How does a binder grip a surface made largely of loops, where acidic side chains and exposed backbone sit beside a few prolines and aromatic rings? Any polar group it buries gives up water and needs a new partner. That was the problem facing a nanobody designed against a bacterial RelE/ParE family toxin from a type II toxin-antitoxin system.

Target sequence: MSYRAEYTPLFGSNLIRYAGLRGRIFRRVKRVLENPYHNTERLGHEPGQANLRGCRSARIDRNFRLVFVICEECRAVPECEYCFCEGLPDQTVVFLTVGTHERAYALRESEAEYDQ

Starting nanobody: QVQLVESGGGLVQPGGSLRLSCAASGFTFSDYNMNWYRQVPGQGLEWVTSIAVDGTTRYADSVKGRFTVSRDNPKSTVSLQMNSLKPEDTGVYYCMARKPYLTRIRHWGQGTQVTVSS

Computed backbone of the complex, before any changes:
């Protein structure tokens, strides 16, 4: 059974930024949804960078990464700042962002992104 | 200015019930997902339950069937009904508010003690 997908607004913005890569991005999204634990890397918290504990990444190619959470996994990690899984069932992946290795792990937010 | 205040904790015998309440102020309550966490002695902070802005609820396996979360948007409160309490439910219970998506900002209450003991 494939996992369900949810996509953040930041992920959607980056699909626009990287429009030429959409085909590759969604091929990798599909493989993540088939098994989000396979060929994916658990992330941590490097000093001076975003706290990505509870998140995972998957390579799209040498330079590009998907960053996501698996809802049953991130719920078990209280320090995960990006576990946006309230109301979502287990076996759901929330895709947080996509980008180059440097940009994807920076995972920046602004207050403008949270206004209704 | 944001404030979450938990209440309703106390000492209860195994098998008993408690109802916790969390009163919110300083933000638009209906825009926030609400969560309960607990700090169990000798263990880290543990997720207990969530209730989303649309009313959908999720529960940790250890409390499913025994605990019920609800929200009252006009009163800006979230409640946790805890039935069939066990000694392992002992801990400090915190409510936490977060908007759906895109914010690391989490508003936490100060906690309320629940003790389940003979």
């Amino acid at each position: 059974m494939s996992y369900r997908a949810e996509y953040t607004p930041l992920f959607g913005s980056n699909l626009i930024r990287y429009a030429g890569l959409r085909g590759r991005i969604f091929r990798r999204v599909k493989r993540v949804l088939e098994n989000p634990y396979h060929n994916t890397e658990r992330l941590g918290h490097e000093p001076g960078q975003a706290n990505l504990r509870g998140c995972r990444s998957a390579r799209i190619d040498r330079n590009f990464r998907l960053v996501f959470v698996i809802c049953e996994e991130c719920r078990a990690v209280p320090e995960c700042e990006y576990c946006f899984c309230e109301g979502l069932p287990d076996q759901t992946v929330v895709f947080l962002t996509v980008g180059t290795h440097e940009r994807a792990y920076a995972l920046r937010e602004s207050e403008a992104e949270y206004d209704q | 200015q944001v404030q979450l205040v938990e209440s309703g904790g106390g000492l209860v015998q195994p098998g008993g019930s408690l109802r916790l309440s969390c009163a919110a102020s300083g933000f638009t309550f209906s825009d926030y997902n609400m969560n309960w966490y607990r700090q169990v002695p000798g263990q880290g902070l543990e997720w207990v339950t969530s209730i989303a802005v649309d009313g959908t609820t999720r529960y940790a396996d250890s409390v499913k069937g025994r605990f019920t979360v609800s929200r009252d948007n006009p009163k800006s409160t979230v409640s946790l009904q805890m039935n069939s309490l066990k000694p392992e439910d002992t801990g400090v219970y915190y409510c936490m508010a977060r908007k759906p998506y895109l914010t690391r900002i989490r508003h936490w209450g100060q906690g309320t003690q629940v003790t389940v003991s003979s």

Every structure and change in binding here was predicted, not measured. Residues are numbered sequentially along each chain, not by an antibody scheme. Each mutant was built on and compared with the template, the best design up to that point.

## Mutant 1: R98Y

In the binder's CDR3, R98 formed a salt bridge with target E86, lay against F84 and hydrogen-bonded to the backbone of E81 and C83. Tyrosine was computed to be strongly unfavorable. No reliable pose emerged, probably because a neutral ring could not replace arginine's charge and multiple hydrogen bonds.

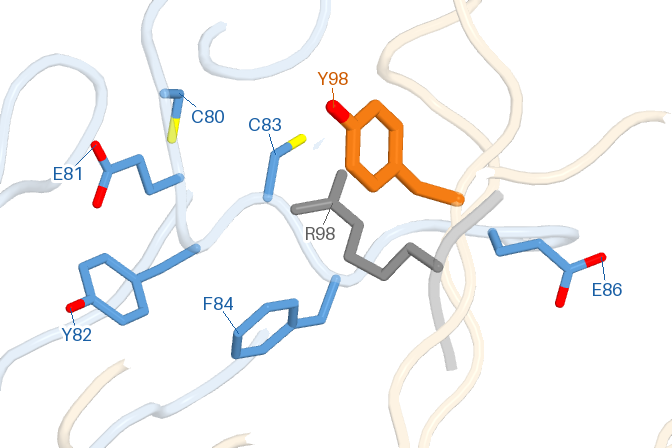
R98Y near target E81, F84 and E86, with the old side chain gray, the new one orange and target residues blue. Dashes in these pictures mark polar contacts in a single prediction; the text follows the consensus of the predictions, so the two can differ.

## Mutant 2: T56A

T56 in CDR2 rested on target G87. Trimming it to alanine was predicted to improve binding, and this mutant became the template. A56 still met G87, while binder A52 gained contact with target E86 and binder L102 left target P9. The smaller side chain may have let CDR2 settle closer.

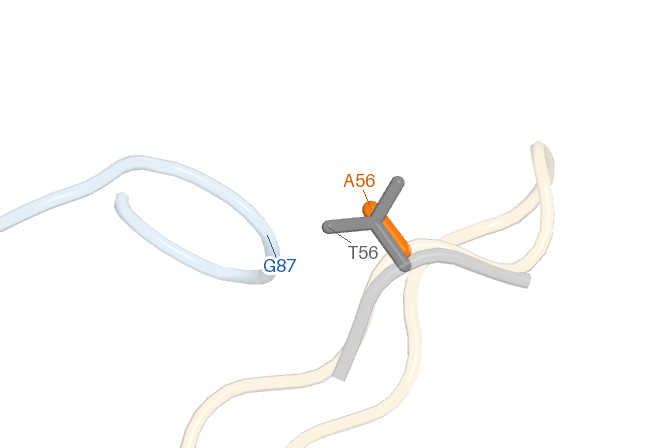
T56A beside target G87.

## Mutant 3: L102P

L102 in CDR3 only grazed target E109. With proline, predicted binding was essentially unchanged, and the template was kept. P102 met target S110 in a shifted pose, with several backbone hydrogen bonds gained and one lost, suggesting some room for adjustment.

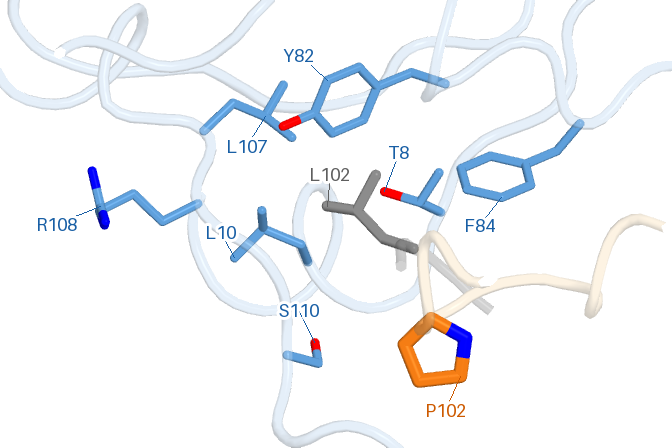
L102P with target Y82, F84 and S110.

## Mutant 4: T103S

T103 in CDR3 touched and hydrogen-bonded to target E109. Serine was expected to reduce affinity sharply, and gave no dependable complex. Since serine keeps the hydroxyl, threonine's methyl group may have mattered for packing or loop shape.

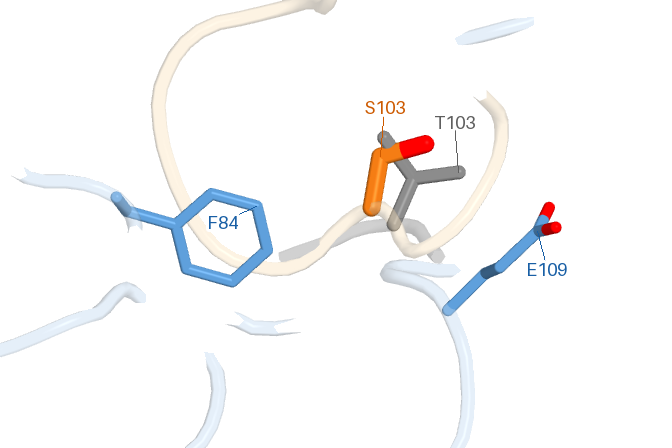
T103S laid onto the template's pose, near target F84 and E109.

## Mutant 5: Y101I

The ring of CDR3 residue Y101 lay against target P9. Isoleucine was heavily disfavored by the calculation. The binder could not be placed reliably, perhaps because a branched side chain lacks the flat face that stacks well on proline.

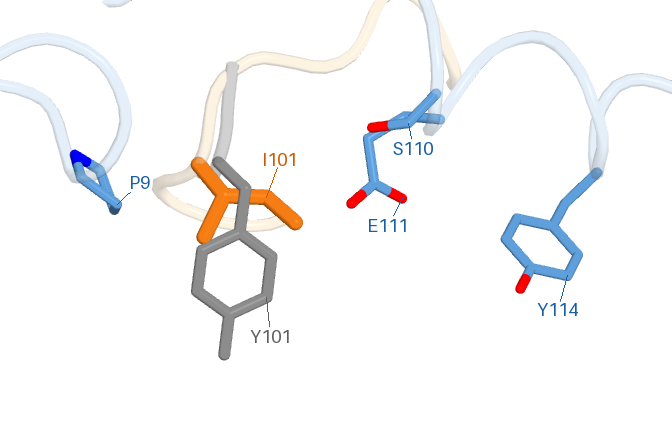
Y101I near target P9 and Y114.

## Mutant 6: S50N+R58T+K99H

In CDR2, S50 touched target E86, while R58 ran along target G87, L88 and P89, hydrogen-bonded to the L88 backbone and paired with D90, close to the target's positive R75. K99 in CDR3 brushed target F84. Predicted binding was greatly reduced. With three edits and no trustworthy pose, the cause could not be isolated.

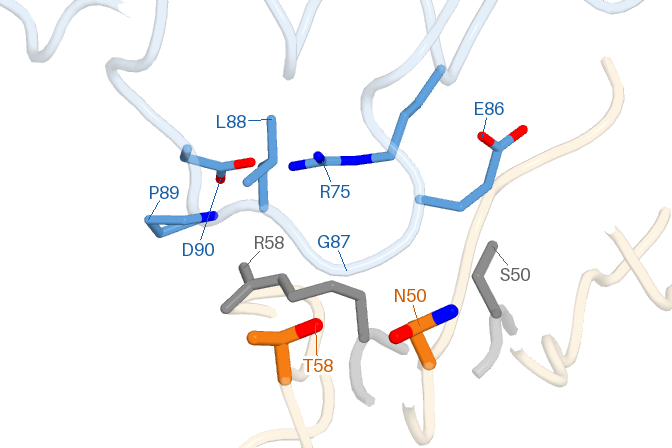
R58T and S50N near target R75, E86, L88 and D90.

## Mutant 7: R58S+R98H+P100Y

These edits replaced the binder arginines paired with target D90 and E86, along with CDR3's P100, which had no lasting contact. The set was computed to be very unfavorable, leaving no clear binding mode. Losing R98 was a plausible cause, given mutant 1, though the other edits may have contributed.

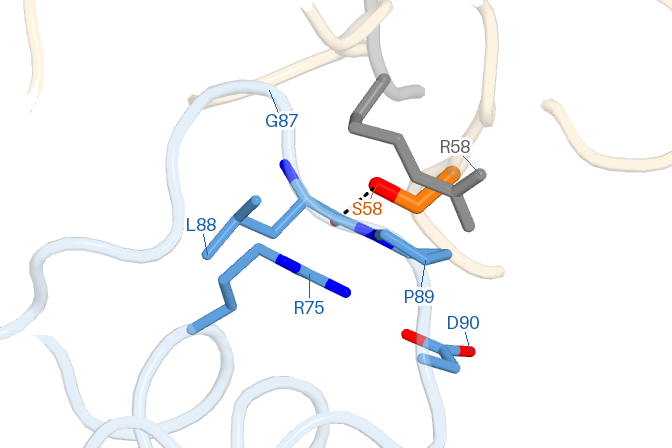
R58S near target R75, L88 and D90.

## Mutant 8: K99T

Binder K99 made only glancing contact with target F84. Threonine was predicted to impair binding severely, and no convincing pose was found. So slight a contact did not explain the loss.

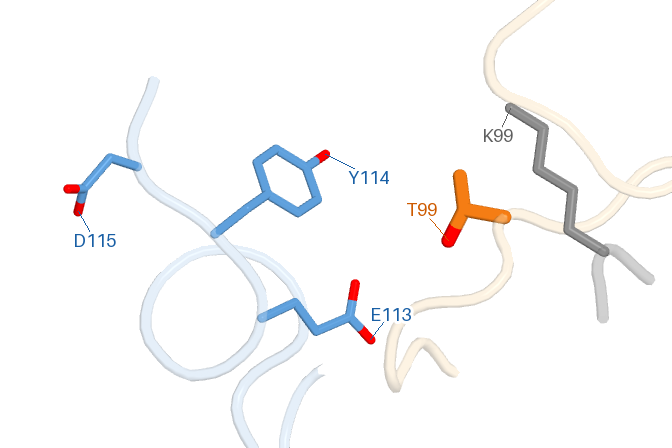
K99T with target E113, Y114 and D115.

## Mutant 9: N35R+L102V+T103H

N35 in CDR1 hydrogen-bonded to target E86. Binder L102 skimmed target E109, to which binder T103 hydrogen-bonded. The calculation strongly disfavored the combination and yielded no reliable complex. Crowding around E86 or the loss of threonine could have been responsible.

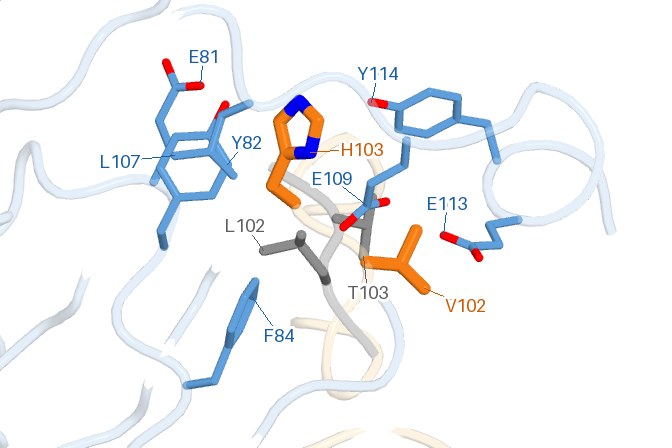
T103H and L102V near target Y82, F84 and E109.

## Mutant 10: S50R

The binder's small S50 sat against the acidic target E86. Arginine was expected to reduce affinity greatly, and the pose became uncertain. Despite the complementary charge, there was probably too little room, since binder N33, N35 and R98 already surrounded that glutamate.

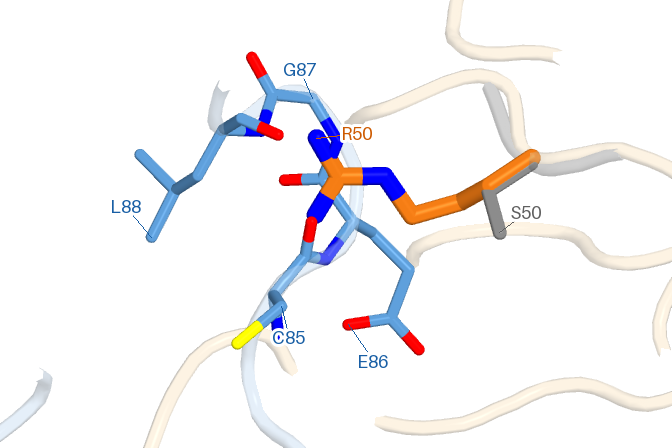
S50R laid onto the template's pose, near target C85 through L88.

## Mutant 11: R58Y

Binder R58 followed the target loop from G87 to D90, near target R75. Tyrosine was computed to be highly unfavorable. No pose was firm enough to inspect, but a broad, rigid ring may have fitted this loop poorly.

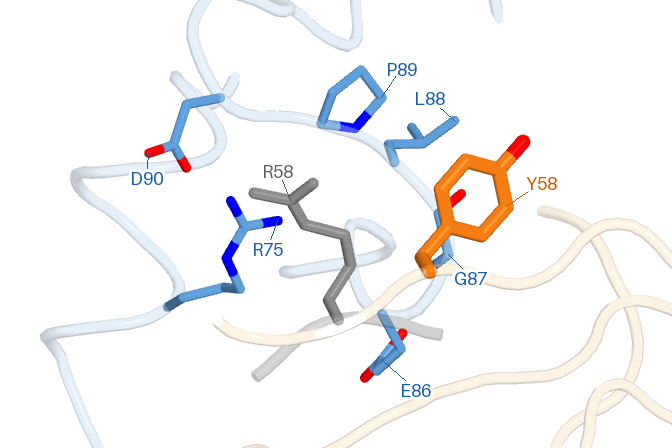
R58Y near target R75 and E86 through D90.

## Mutant 12: N35T+R98V+T103I

Binder N35 and R98 both held target E86, and binder T103 bonded to target E109. Together the edits were predicted to impair binding badly. The model offered no settled complex, plausibly because several polar contacts were disturbed at once.

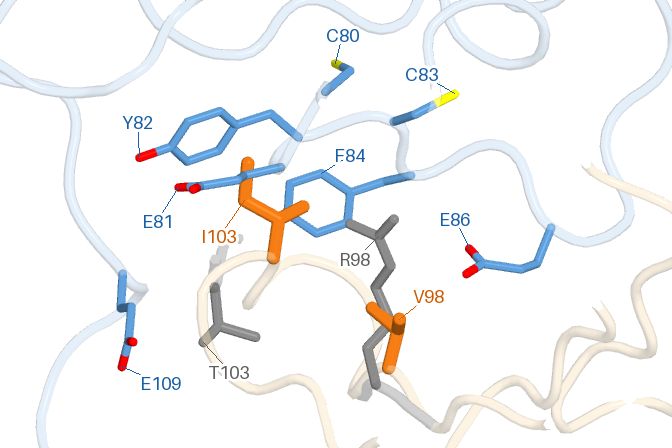
T103I and R98V laid onto the template's pose, near target F84, E86 and E109.

## Mutant 13: R58Q

This edit put a neutral amide in place of binder R58, which paired with target D90 and lay near target R75. Predicted binding was improved, and R58Q joined T56A in the template. Q58 touched target G87 and L88, without the salt bridge, backbone hydrogen bond or P89 contact. Relief from repulsion by R75 may have outweighed those losses. Tyrosine had also removed the charge, so glutamine's slim, flexible shape probably mattered too.

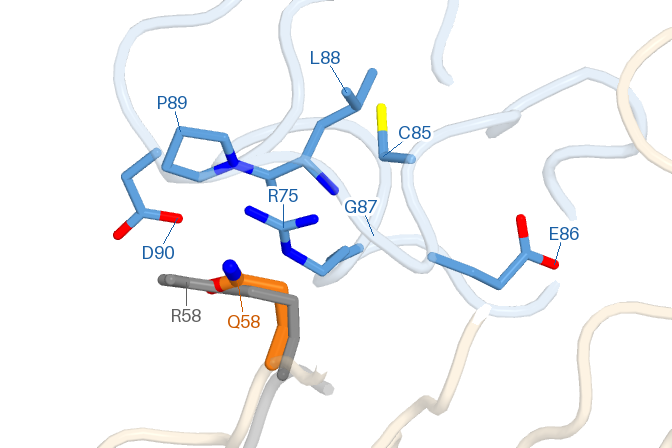
R58Q near target R75, G87, L88 and D90.

## Mutant 14: N33F+K99F+L102G

N33 in CDR1 hydrogen-bonded to target E86, while binder K99 and L102 lightly touched target F84 and S110, respectively. The trio was strongly disfavored by the calculation, with no credible pose. Phenylalanine could not have supplied the bond to E86, although the CDR3 edits may have hurt as well.

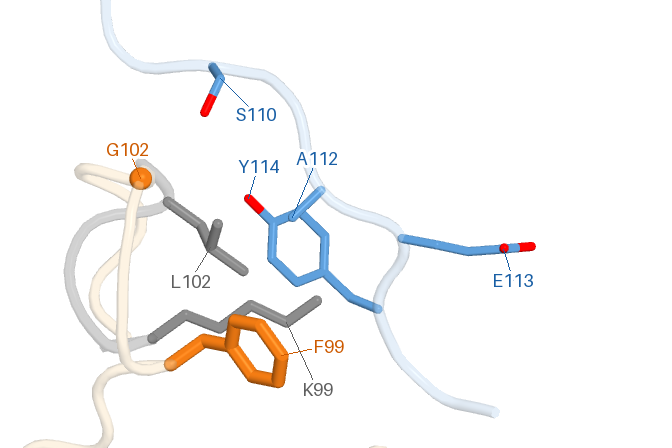
L102G and K99F near target S110, E113 and Y114.

## Mutant 15: Y101W+I105F+R106K

In CDR3, Y101 covered target T8, P9 and F84, I105 had no persistent partner, and R106 hydrogen-bonded to the backbone of target P78. The edits were expected to enhance affinity, and all three entered the template. W101 covered the same patch, while F105 and K106 made no steady contact. Binder T103 now nestled against target E81, Y82 and F84, as binder R98 and R104 lost packing against target C83 and Y82, respectively. The larger ring may have filled the patch better, but no edit was tested alone.

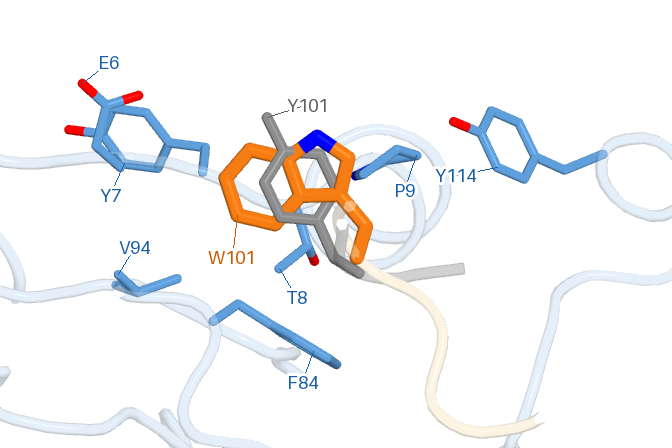
Y101W near target T8, P9 and F84.

## Mutant 16: F105Y

This edit added a hydroxyl to binder F105, which had no regular target contact. Predicted binding was about the same, so F105 stayed. Y105 hydrogen-bonded to target D115, but among other shifts, binder N33 lost its hydrogen bond to target E86 and binder L102 left target Y114. Gains and losses may have cancelled.

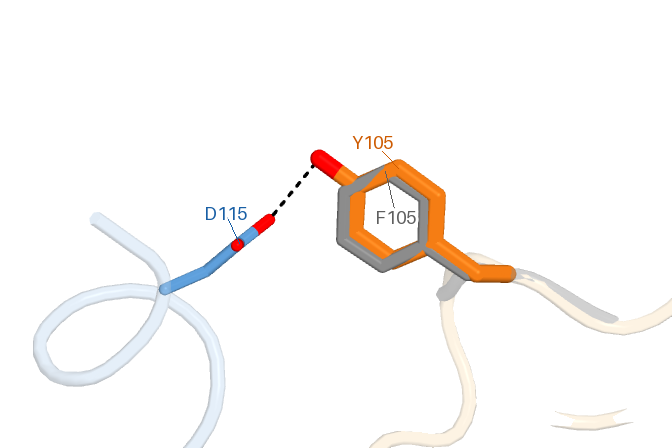
F105Y beside target D115.

## Mutant 17: S50P

Binder S50 bordered target E86. Proline was computed to be strongly unfavorable and was not kept. P50 still touched E86, and framework W47 gained contact with target C83 and E86, but binder N35 lost its hold on the glutamate. Proline, which lacks a backbone NH, may have distorted the strand supporting this polar pocket.

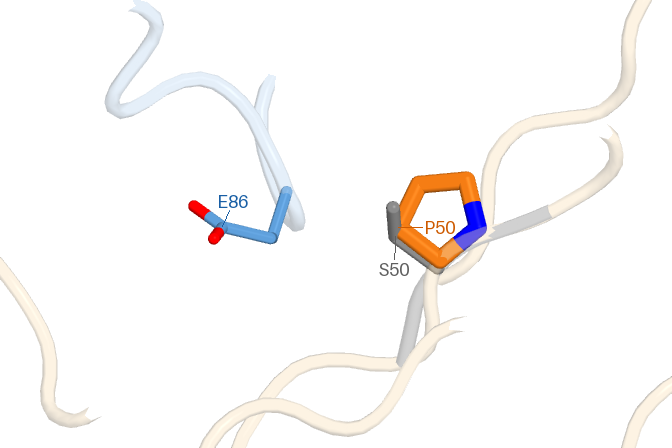
S50P beside target E86.

## The final design

The best design was mutant 15, carrying T56A+R58Q+Y101W+I105F+R106K. Its predicted binding was greatly improved over the start, and its interface was modelled with confidence.

Final sequence: QVQLVESGGGLVQPGGSLRLSCAASGFTFSDYNMNWYRQVPGQGLEWVTSIAVDGATQYADSVKGRFTVSRDNPKSTVSLQMNSLKPEDTGVYYCMARKPWLTRFKHWGQGTQVTVSS

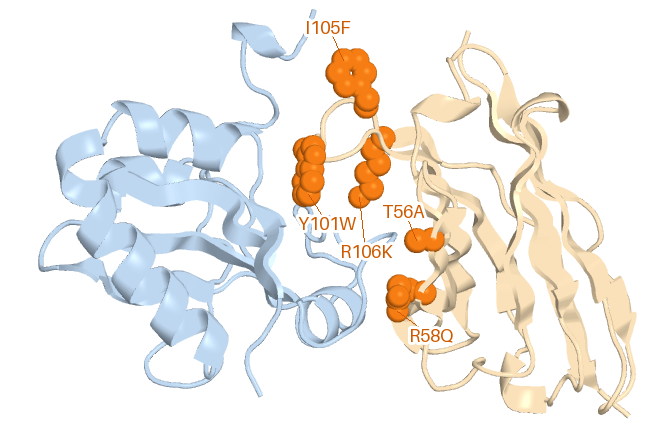
The final complex, with the target pale blue, the binder pale orange and side chains that differ from the start as orange spheres.

## What this target wanted

The predictions favored a snug polar pocket around target E86, with hydrogen bonds from binder N33 and N35, a small serine at 50 and an arginine at 98 that also reached the target backbone. Every mutant that altered this group was strongly disfavored, including arginine or proline alone at 50.

Around that core, they favored an aromatic side chain at binder position 101 over target T8, P9 and F84, and threonine at 103 against target E81, Y82 and F84. Lysine at binder position 99 was preferred to threonine for unclear reasons. Framework L45 and W47 met target P78 and R75 but were never varied.

Along target G87 and L88, the calculation preferred a small alanine at binder position 56 and a flexible, neutral glutamine at 58, where tyrosine was a choice to avoid. Binder positions 102 and 105 allowed some variation. Although the site was acidic, positive charge appeared to help predicted binding only where it had room and no like charge nearby.